# Tuning a minibinder against a bacterial cysteine-rich secretory protein

The target is a member of the cysteine-rich secretory protein family from Nitrobacteraceae.

Target sequence: MPSRPWRVRPTMAGAVSAYRKAHGLSAVKLDGRLSAAARKQAQAMAATGSISHSAGGSFSSRMAPLRRRGAAENIGAGFLTYAEMLKEWENSTGHRENLLLPAVRRIGVAFVDNPKSPYRKFWAMVLTD

Starting minibinder, 67 residues: MNRKRRTYRLPATPEVHRRVREAFRALGPKANQVLGVSESPTGELYVKLRPDADPALLARARAILER

Predicted complex (target, then binder):
């Protein structure tokens, strides 16, 4: 009987928090404004069918309204689950460095599925203090 | 097997983007079982091959990515 009640998969914030705690860092909270920013970025990538940190505008212009002291972004495409996407970010040097930034306290995460793109899902995560 | 050979680190040029999309298209509906893409914070494209994917599809993907 492998089924689990209502928590088959951890949330992205929970999984990132577990990863950070394993490296001696603080947990993170999911933030609605950061998730909205991540969604706009994922929407822009999906609309063009291209993965790019500049898809929704320059990083600085997209982060400025969030009014955080520091910000970072991880993006990806072609991964179909959040667990697969997070695993790739953990196993990629630059993306892992963003997940493990000491000052990060908040994340936002989103994906947009474009069935017309060979990639299908476009993912973005925004990480701030 | 080297873990670095399961990830291609490519410049994020328009030509490379086109080649990566072509690799996904060539693999058809199973492409997401074989490949994934991310972009590094410094602007490189990382193309990840899933080691447990069909070996024939992996070989086809590598052939396209290495052209």
């Amino acid at each position: 009987m492998p089924s689990r009640p209502w928590r088959v998969r951890p949330t992205m914030a929970g999984a990132v928090s577990a990863y950070r705690k394993a490296h001696g860092l603080s947990a993170v909270k999911l933030d609605g404004r950061l998730s909205a920013a991540a969604r706009k970025q994922a929407q822009a990538m999906a609309a063009t069918g291209s993965i790019s940190h500049s898809a929704g505008g320059s990083f600085s212009s997209r982060m400025a309204p969030l009014r955080r002291r520091g910000a970072a972004e991880n993006i990806g495409a072609g991964f179909l689950t959040y667990a697969e996407m997070l695993k790739e970010w953990e196993n990629s040097t630059g993306h892992r460095e963003n997940l493990l930034l000491p000052a990060v306290r908040r994340i936002g995460v989103a994906f947009v599925d474009n069935p017309k793109s060979p990639y299908r899902k476009f993912w973005a995560m925004v990480l701030t203090d | 097997m080297n873990r670095k050979r399961r990830t291609y680190r490519l410049p994020a040029t328009p030509e490379v983007h086109r080649r990566v999309r072509e690799a996904f298209r060539a693999l058809g509906p199973k492409a997401n079982q074989v490949l994934g893409v991310s972009e590094s914070p410094t602007g490189e494209l990382y193309v990840k091959l899933r080691p447990d994917a069909d070996p024939a599809l992996l070989a086809r993907a590598r052939a396209i990515l290495e052209r």

The target's site spans a strand carrying Ile75 and Ala77, helical residues including Glu84, Glu88, Trp89 and His95, and loops bearing His53, Phe79, Pro118 and Tyr119. All structures and outcomes here are computed from models of the interface, not measured. Each step mutates the template, the best binder design so far.

## Step 1: Isoleucine in place of Leu35, lysine in place of Tyr46

Problem: How do these mutations in strands 2 and 3 fare?

Solution: They are predicted to weaken binding. Lys46 hydrogen-bonds to target Ser92 but loses tyrosine's packing against His95, while residue 35 still only grazes target Gly78. Neither mutation can be blamed alone.

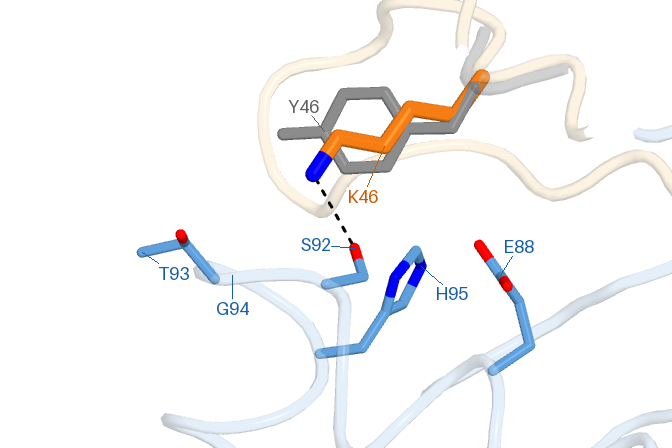
Lysine (orange) in place of Tyr46 (gray), with target Glu88, Ser92 and His95 (blue). Throughout, dashed lines are the polar contacts of just the one model drawn; the text follows the consensus of the predictions, so the two can differ.

## Step 2: Leucine in place of Phe24

Problem: What does a smaller hydrophobic residue do in helix 1?

Solution: It is predicted to diminish binding. Leucine retains target Pro118 and Tyr119 but loses Gly78, and the binder's Val20, Arg21 and Arg25 lose their packing. The ring may help seat the helix.

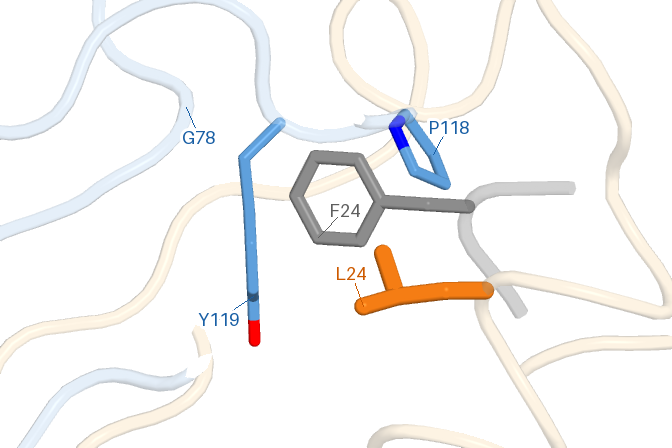
Leucine in place of Phe24, with target Gly78, Pro118 and Tyr119.

## Step 3: Glutamate in place of Arg25, leucine in place of Arg50

Problem: What follows when helix 1 and a loop each lose an arginine?

Solution: Predicted binding is about the same, so the template stays. Glu25 still rests against target Pro118. Leu50 trades a salt bridge with target Glu84 for packing against Phe79, which may compensate.

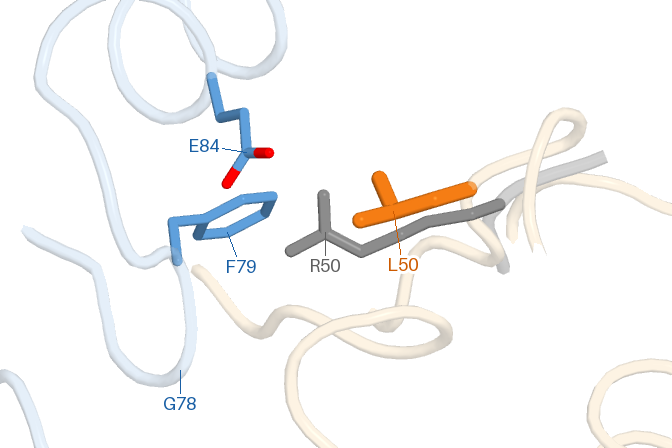
Leucine in place of Arg50, with target Gly78, Phe79 and Glu84.

## Step 4: Glycine in place of Arg50

Problem: What if this loop position has no side chain?

Solution: The variant is expected to be a weaker binder. The bridge to target Glu84 disappears again, this time with no lasting contact to replace it.

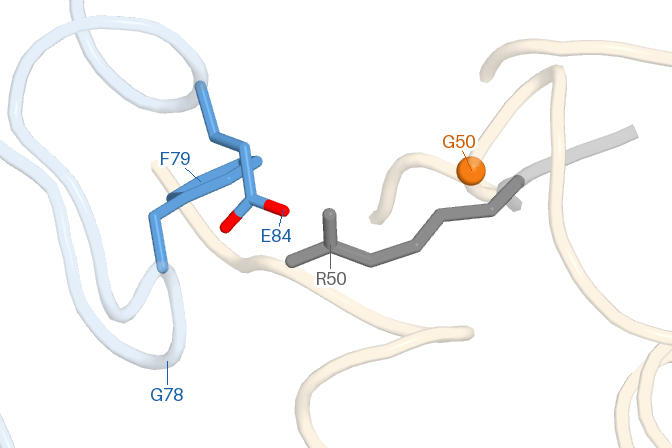
Glycine in place of Arg50, with target Gly78, Phe79 and Glu84.

## Step 5: Histidine in place of Arg25, alanine in place of Gly36

Problem: What comes of changing helix 1 and strand 2 together?

Solution: The pair is predicted to strengthen binding and enters the template. His25 keeps contact with target Pro118, while Ala36 packs against target Gly78 and Phe79, which glycine only brushed. The added methyl may fill a gap, though its effect is not isolated.

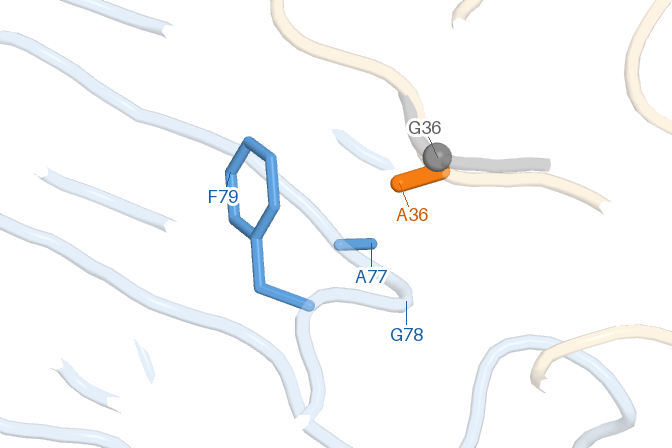
Alanine in place of Gly36, with target Ala77, Gly78 and Phe79.

## Step 6: Histidine in place of Thr7

Problem: How does a larger polar residue fare in strand 1?

Solution: It is predicted to boost binding and is kept. Threonine has no stable target contact, whereas histidine hydrogen-bonds to target Glu88, probably thanks to its longer reach.

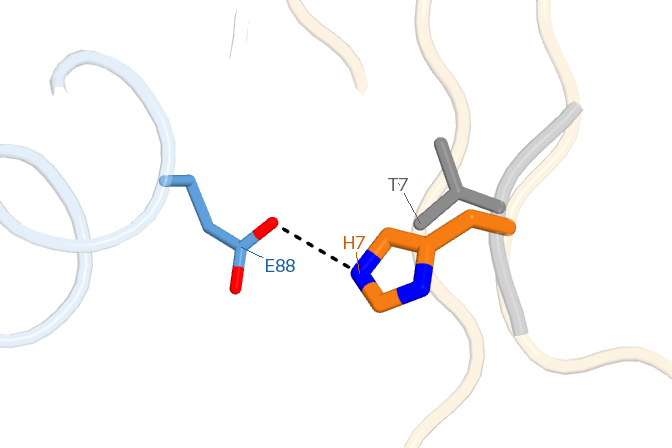
Histidine in place of Thr7, with target Glu88.

## Step 7: Histidine in place of Arg21

Problem: What happens when a compact ring replaces this long helix 1 side chain?

Solution: The result is expected to be a stronger binder and becomes the template. Arginine merely skims the surface, but histidine hydrogen-bonds to target Tyr119, plausibly anchoring the helix.

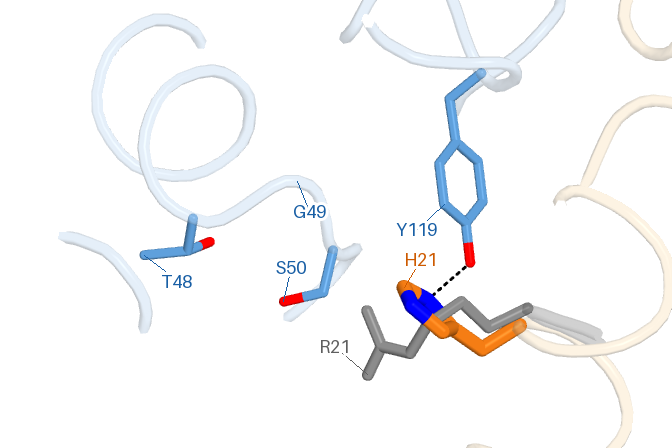
Histidine in place of Arg21, with target Thr48, Gly49, Ser50 and Tyr119.

## Step 8: Leucine in place of Ser38

Problem: What does hydrophobic bulk do here in strand 2?

Solution: It is predicted to weaken binding sharply. Leucine packs against target Phe79 and His95 but gives up serine's hydrogen bond to Trp89. Binder Glu39 also loses its backbone hydrogen bond with target Ile75, suggesting that bulk pries the paired strands apart.

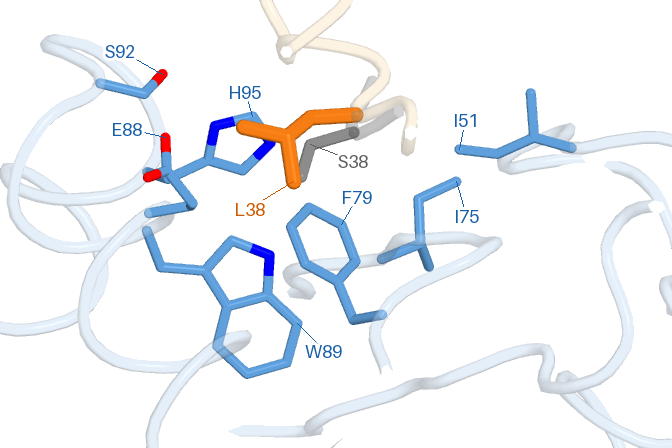
Leucine in place of Ser38, with target Ile75, Phe79, Trp89 and His95.

## Step 9: Arginine in place of His25, aspartate in place of Ser38

Problem: How does an acidic residue 38 fare alongside the original residue 25?

Solution: The pair is predicted to diminish binding greatly. Asp38 keeps a hydrogen bond to target Trp89, yet the backbone bond to target Ile75 breaks again, so polarity seems insufficient. Arg25 also loosens from target Pro118, and binder His21 loses its hydrogen bond.

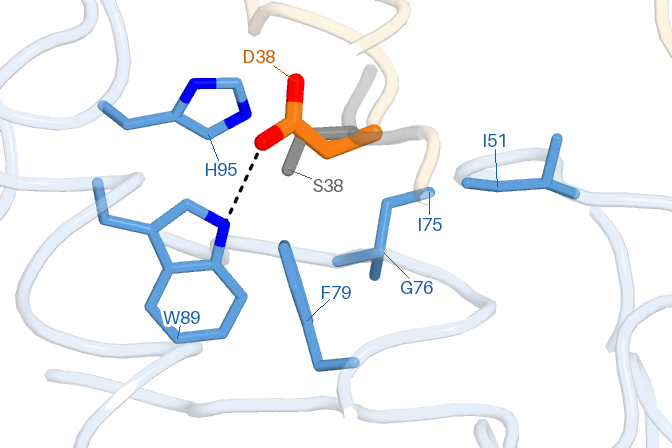
Aspartate in place of Ser38, with target Ile75, Phe79, Trp89 and His95.

## Step 10: Asparagine in place of Glu39, proline in place of Arg50

Problem: What follows from replacing these charged strand and loop residues?

Solution: A far weaker binder is expected. In the template, Glu39 pairs with target Ile75 and Arg50 bridges to target Glu84. The variant cannot be placed reliably, so its contacts offer no explanation.

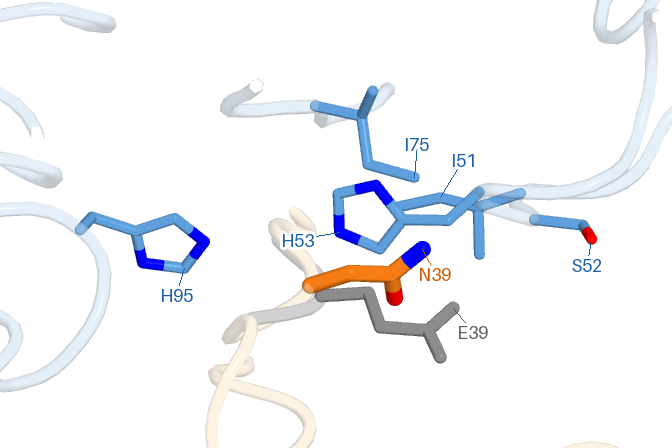
Asparagine in place of Glu39, overlaid on the template's pose, with target Ile51, His53, Ile75 and His95.

## Step 11: Leucine in place of Phe24

Problem: How does this helix mutation behave on the updated template?

Solution: It is now predicted to weaken binding severely. Leucine still meets target Pro118 and Tyr119, but binder His21 loses its hydrogen bond and His25 its packing. Again, phenylalanine appears to position its neighbours.

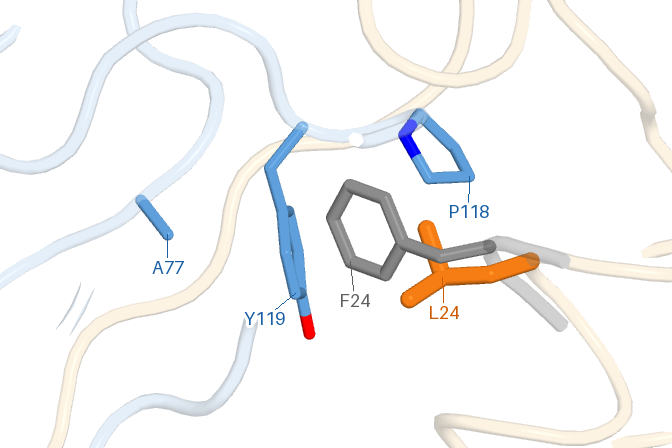
Leucine in place of Phe24, with target Ala77, Pro118 and Tyr119.

## Step 12: Tryptophan in place of Phe24, tyrosine in place of Leu35

Problem: What do larger aromatics do in helix 1 and strand 2?

Solution: Together they are predicted to diminish binding drastically. Crowding near target Gly78, Pro118 and Tyr119 is conceivable, but the modelled placement is too uncertain to show a cause.

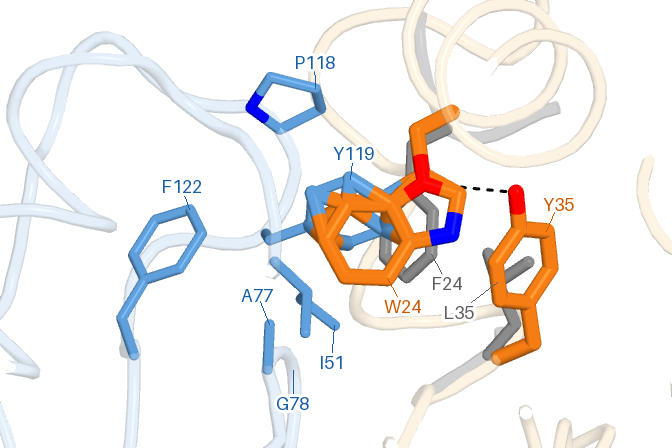
Tryptophan in place of Phe24 and tyrosine in place of Leu35, with target Gly78, Pro118 and Tyr119.

## Step 13: Isoleucine in place of Leu35, histidine in place of Ser38

Problem: How does strand 2 respond to this pair?

Solution: The variant is expected to be a much weaker binder. Ile35 remains peripheral. His38 packs against target Phe79, Glu88, Trp89 and His95 and hydrogen-bonds to the last, but the hydrogen bonds to target Trp89 and Ile75 vanish. Extra contacts apparently cannot repay lost strand pairing.

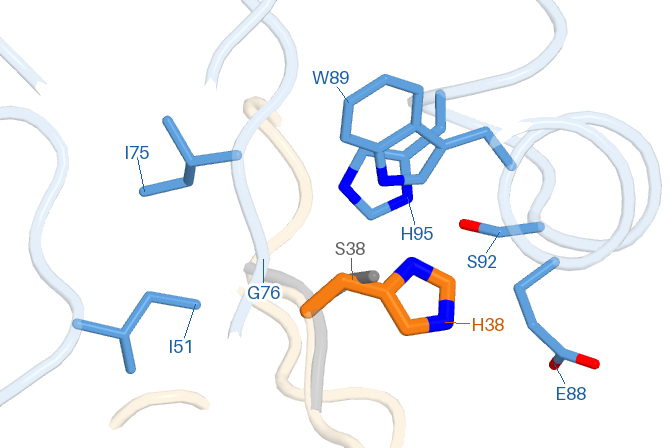
Histidine in place of Ser38, with target Ile75, Glu88, Trp89 and His95.

## Step 14: Arginine in place of Pro41, glutamine in place of Thr42

Problem: What do longer side chains do in the loop after strand 2?

Solution: They are predicted to boost binding, and both are carried forward. Proline rests on target Gly94, whereas Arg41 lies against target His53 and Phe59 and hydrogen-bonds to His53 through its backbone. Gln42 makes only glancing contact. Removing proline may free the backbone, though neither mutation is tested alone.

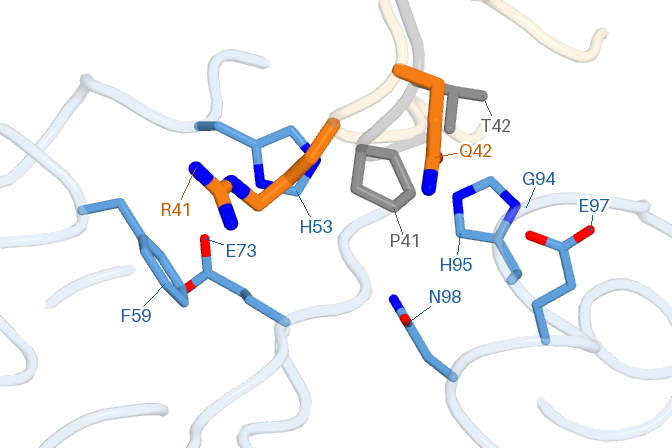
Arginine in place of Pro41 and glutamine in place of Thr42, with target His53, Phe59, Gly94 and Glu97.

## Step 15: Leucine in place of Phe24, alanine in place of Tyr46

Problem: What if helix 1 and strand 3 each exchange a ring for something smaller?

Solution: This is predicted to weaken binding greatly. Leu24 loses target Pro118, binder His21 loses its hydrogen bond, and Ala46 no longer packs against target Ser92 or His95. Since Leu24 is damaging alone, alanine's share is unclear.

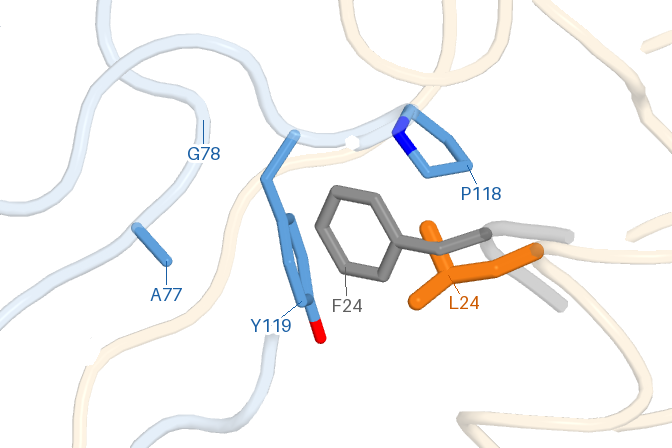
Leucine in place of Phe24, with target Ala77, Gly78, Pro118 and Tyr119.

## Step 16: Tyrosine in place of Glu39

Problem: How does an aromatic compare with an acid here in strand 2?

Solution: Binding is expected to stay about level, and the template keeps glutamate. Tyrosine preserves the packing and the backbone hydrogen bonds to target His53, Ile75 and His95, adding contact with Ser52. The charge seems dispensable.

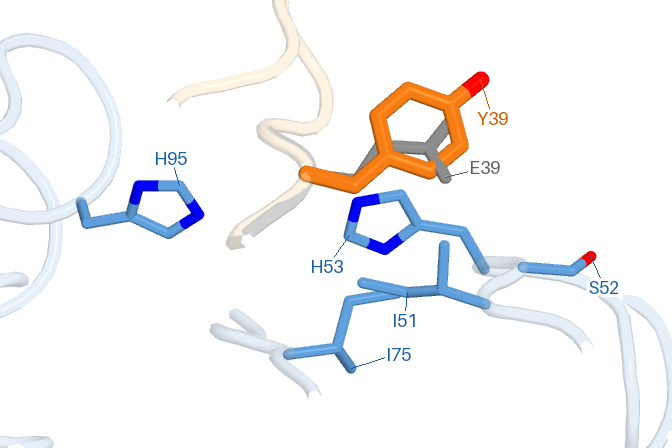
Tyrosine in place of Glu39, with target Ser52, His53, Ile75 and His95.

## Step 17: Leucine in place of Ser40

Problem: What does a hydrophobic residue do at the end of strand 2?

Solution: It is predicted to diminish binding. Serine lightly touches target His53, Gly94 and His95, while leucine packs against Gly94. These contacts do not explain the loss.

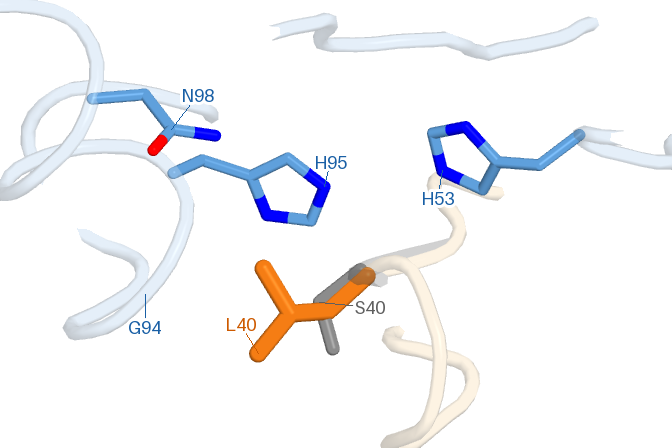
Leucine in place of Ser40, with target His53, Gly94 and His95.

## Step 18: Glutamine in place of Tyr46

Problem: How does a neutral amide fare in strand 3?

Solution: Predicted binding is essentially unchanged, so tyrosine stays. Glutamine loses packing against target His95 but retains Ser92 and hydrogen-bonds to Glu88, apparently an even trade.

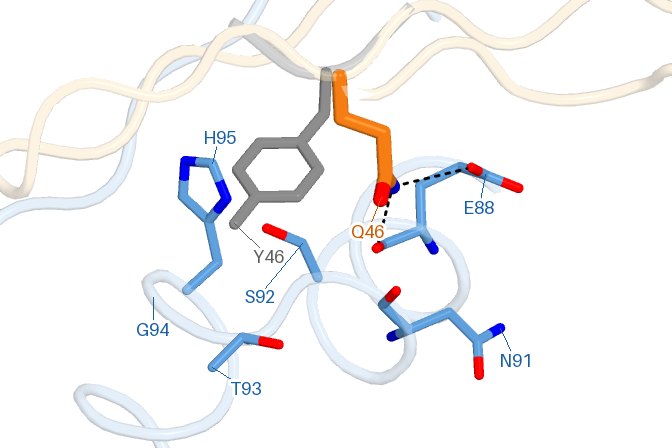
Glutamine in place of Tyr46, with target Glu88, Ser92 and His95.

## What this target wants

The best design comes from step 14 and is expected to be a far stronger binder than the start, with a confidently modelled interface. Its new residues are His7, His21, His25, Ala36, Arg41 and Gln42.

Final sequence: MNRKRRHYRLPATPEVHRRVHEAFHALGPKANQVLAVSESRQGELYVKLRPDADPALLARARAILER

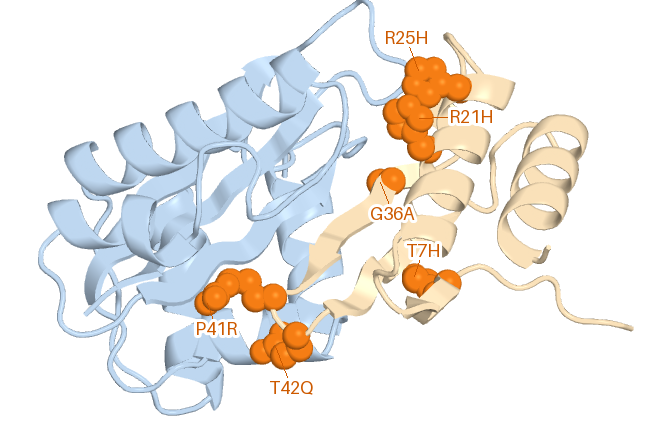
The final complex, with the target pale blue, the binder pale orange and the mutated side chains as orange spheres.

The predictions favor a binder strand whose backbone pairs through Val37 and Glu39 with target Ala77 and Ile75. Alanine fits position 36, and 38 prefers a small serine bonded to target Trp89. Position 39 accepts glutamate or tyrosine.

In the binder's helix, they favor Phe24 against target Pro118 and Tyr119, supported by a hydrogen bond from binder His21. Around the edges, the favored design has His7 reaching target Glu88, Arg41 against target His53 and Phe59, and Lys48 and Arg50 bridging to target Glu84. Binder position 46 takes tyrosine or glutamine, and 50 seems to need a side chain that reaches the target.

The predictions argue against enlarging binder Ser38, placing leucine at 24 or 40, or putting glycine at 50. Above all, they favor preserving the strand pairing over adding side-chain contacts.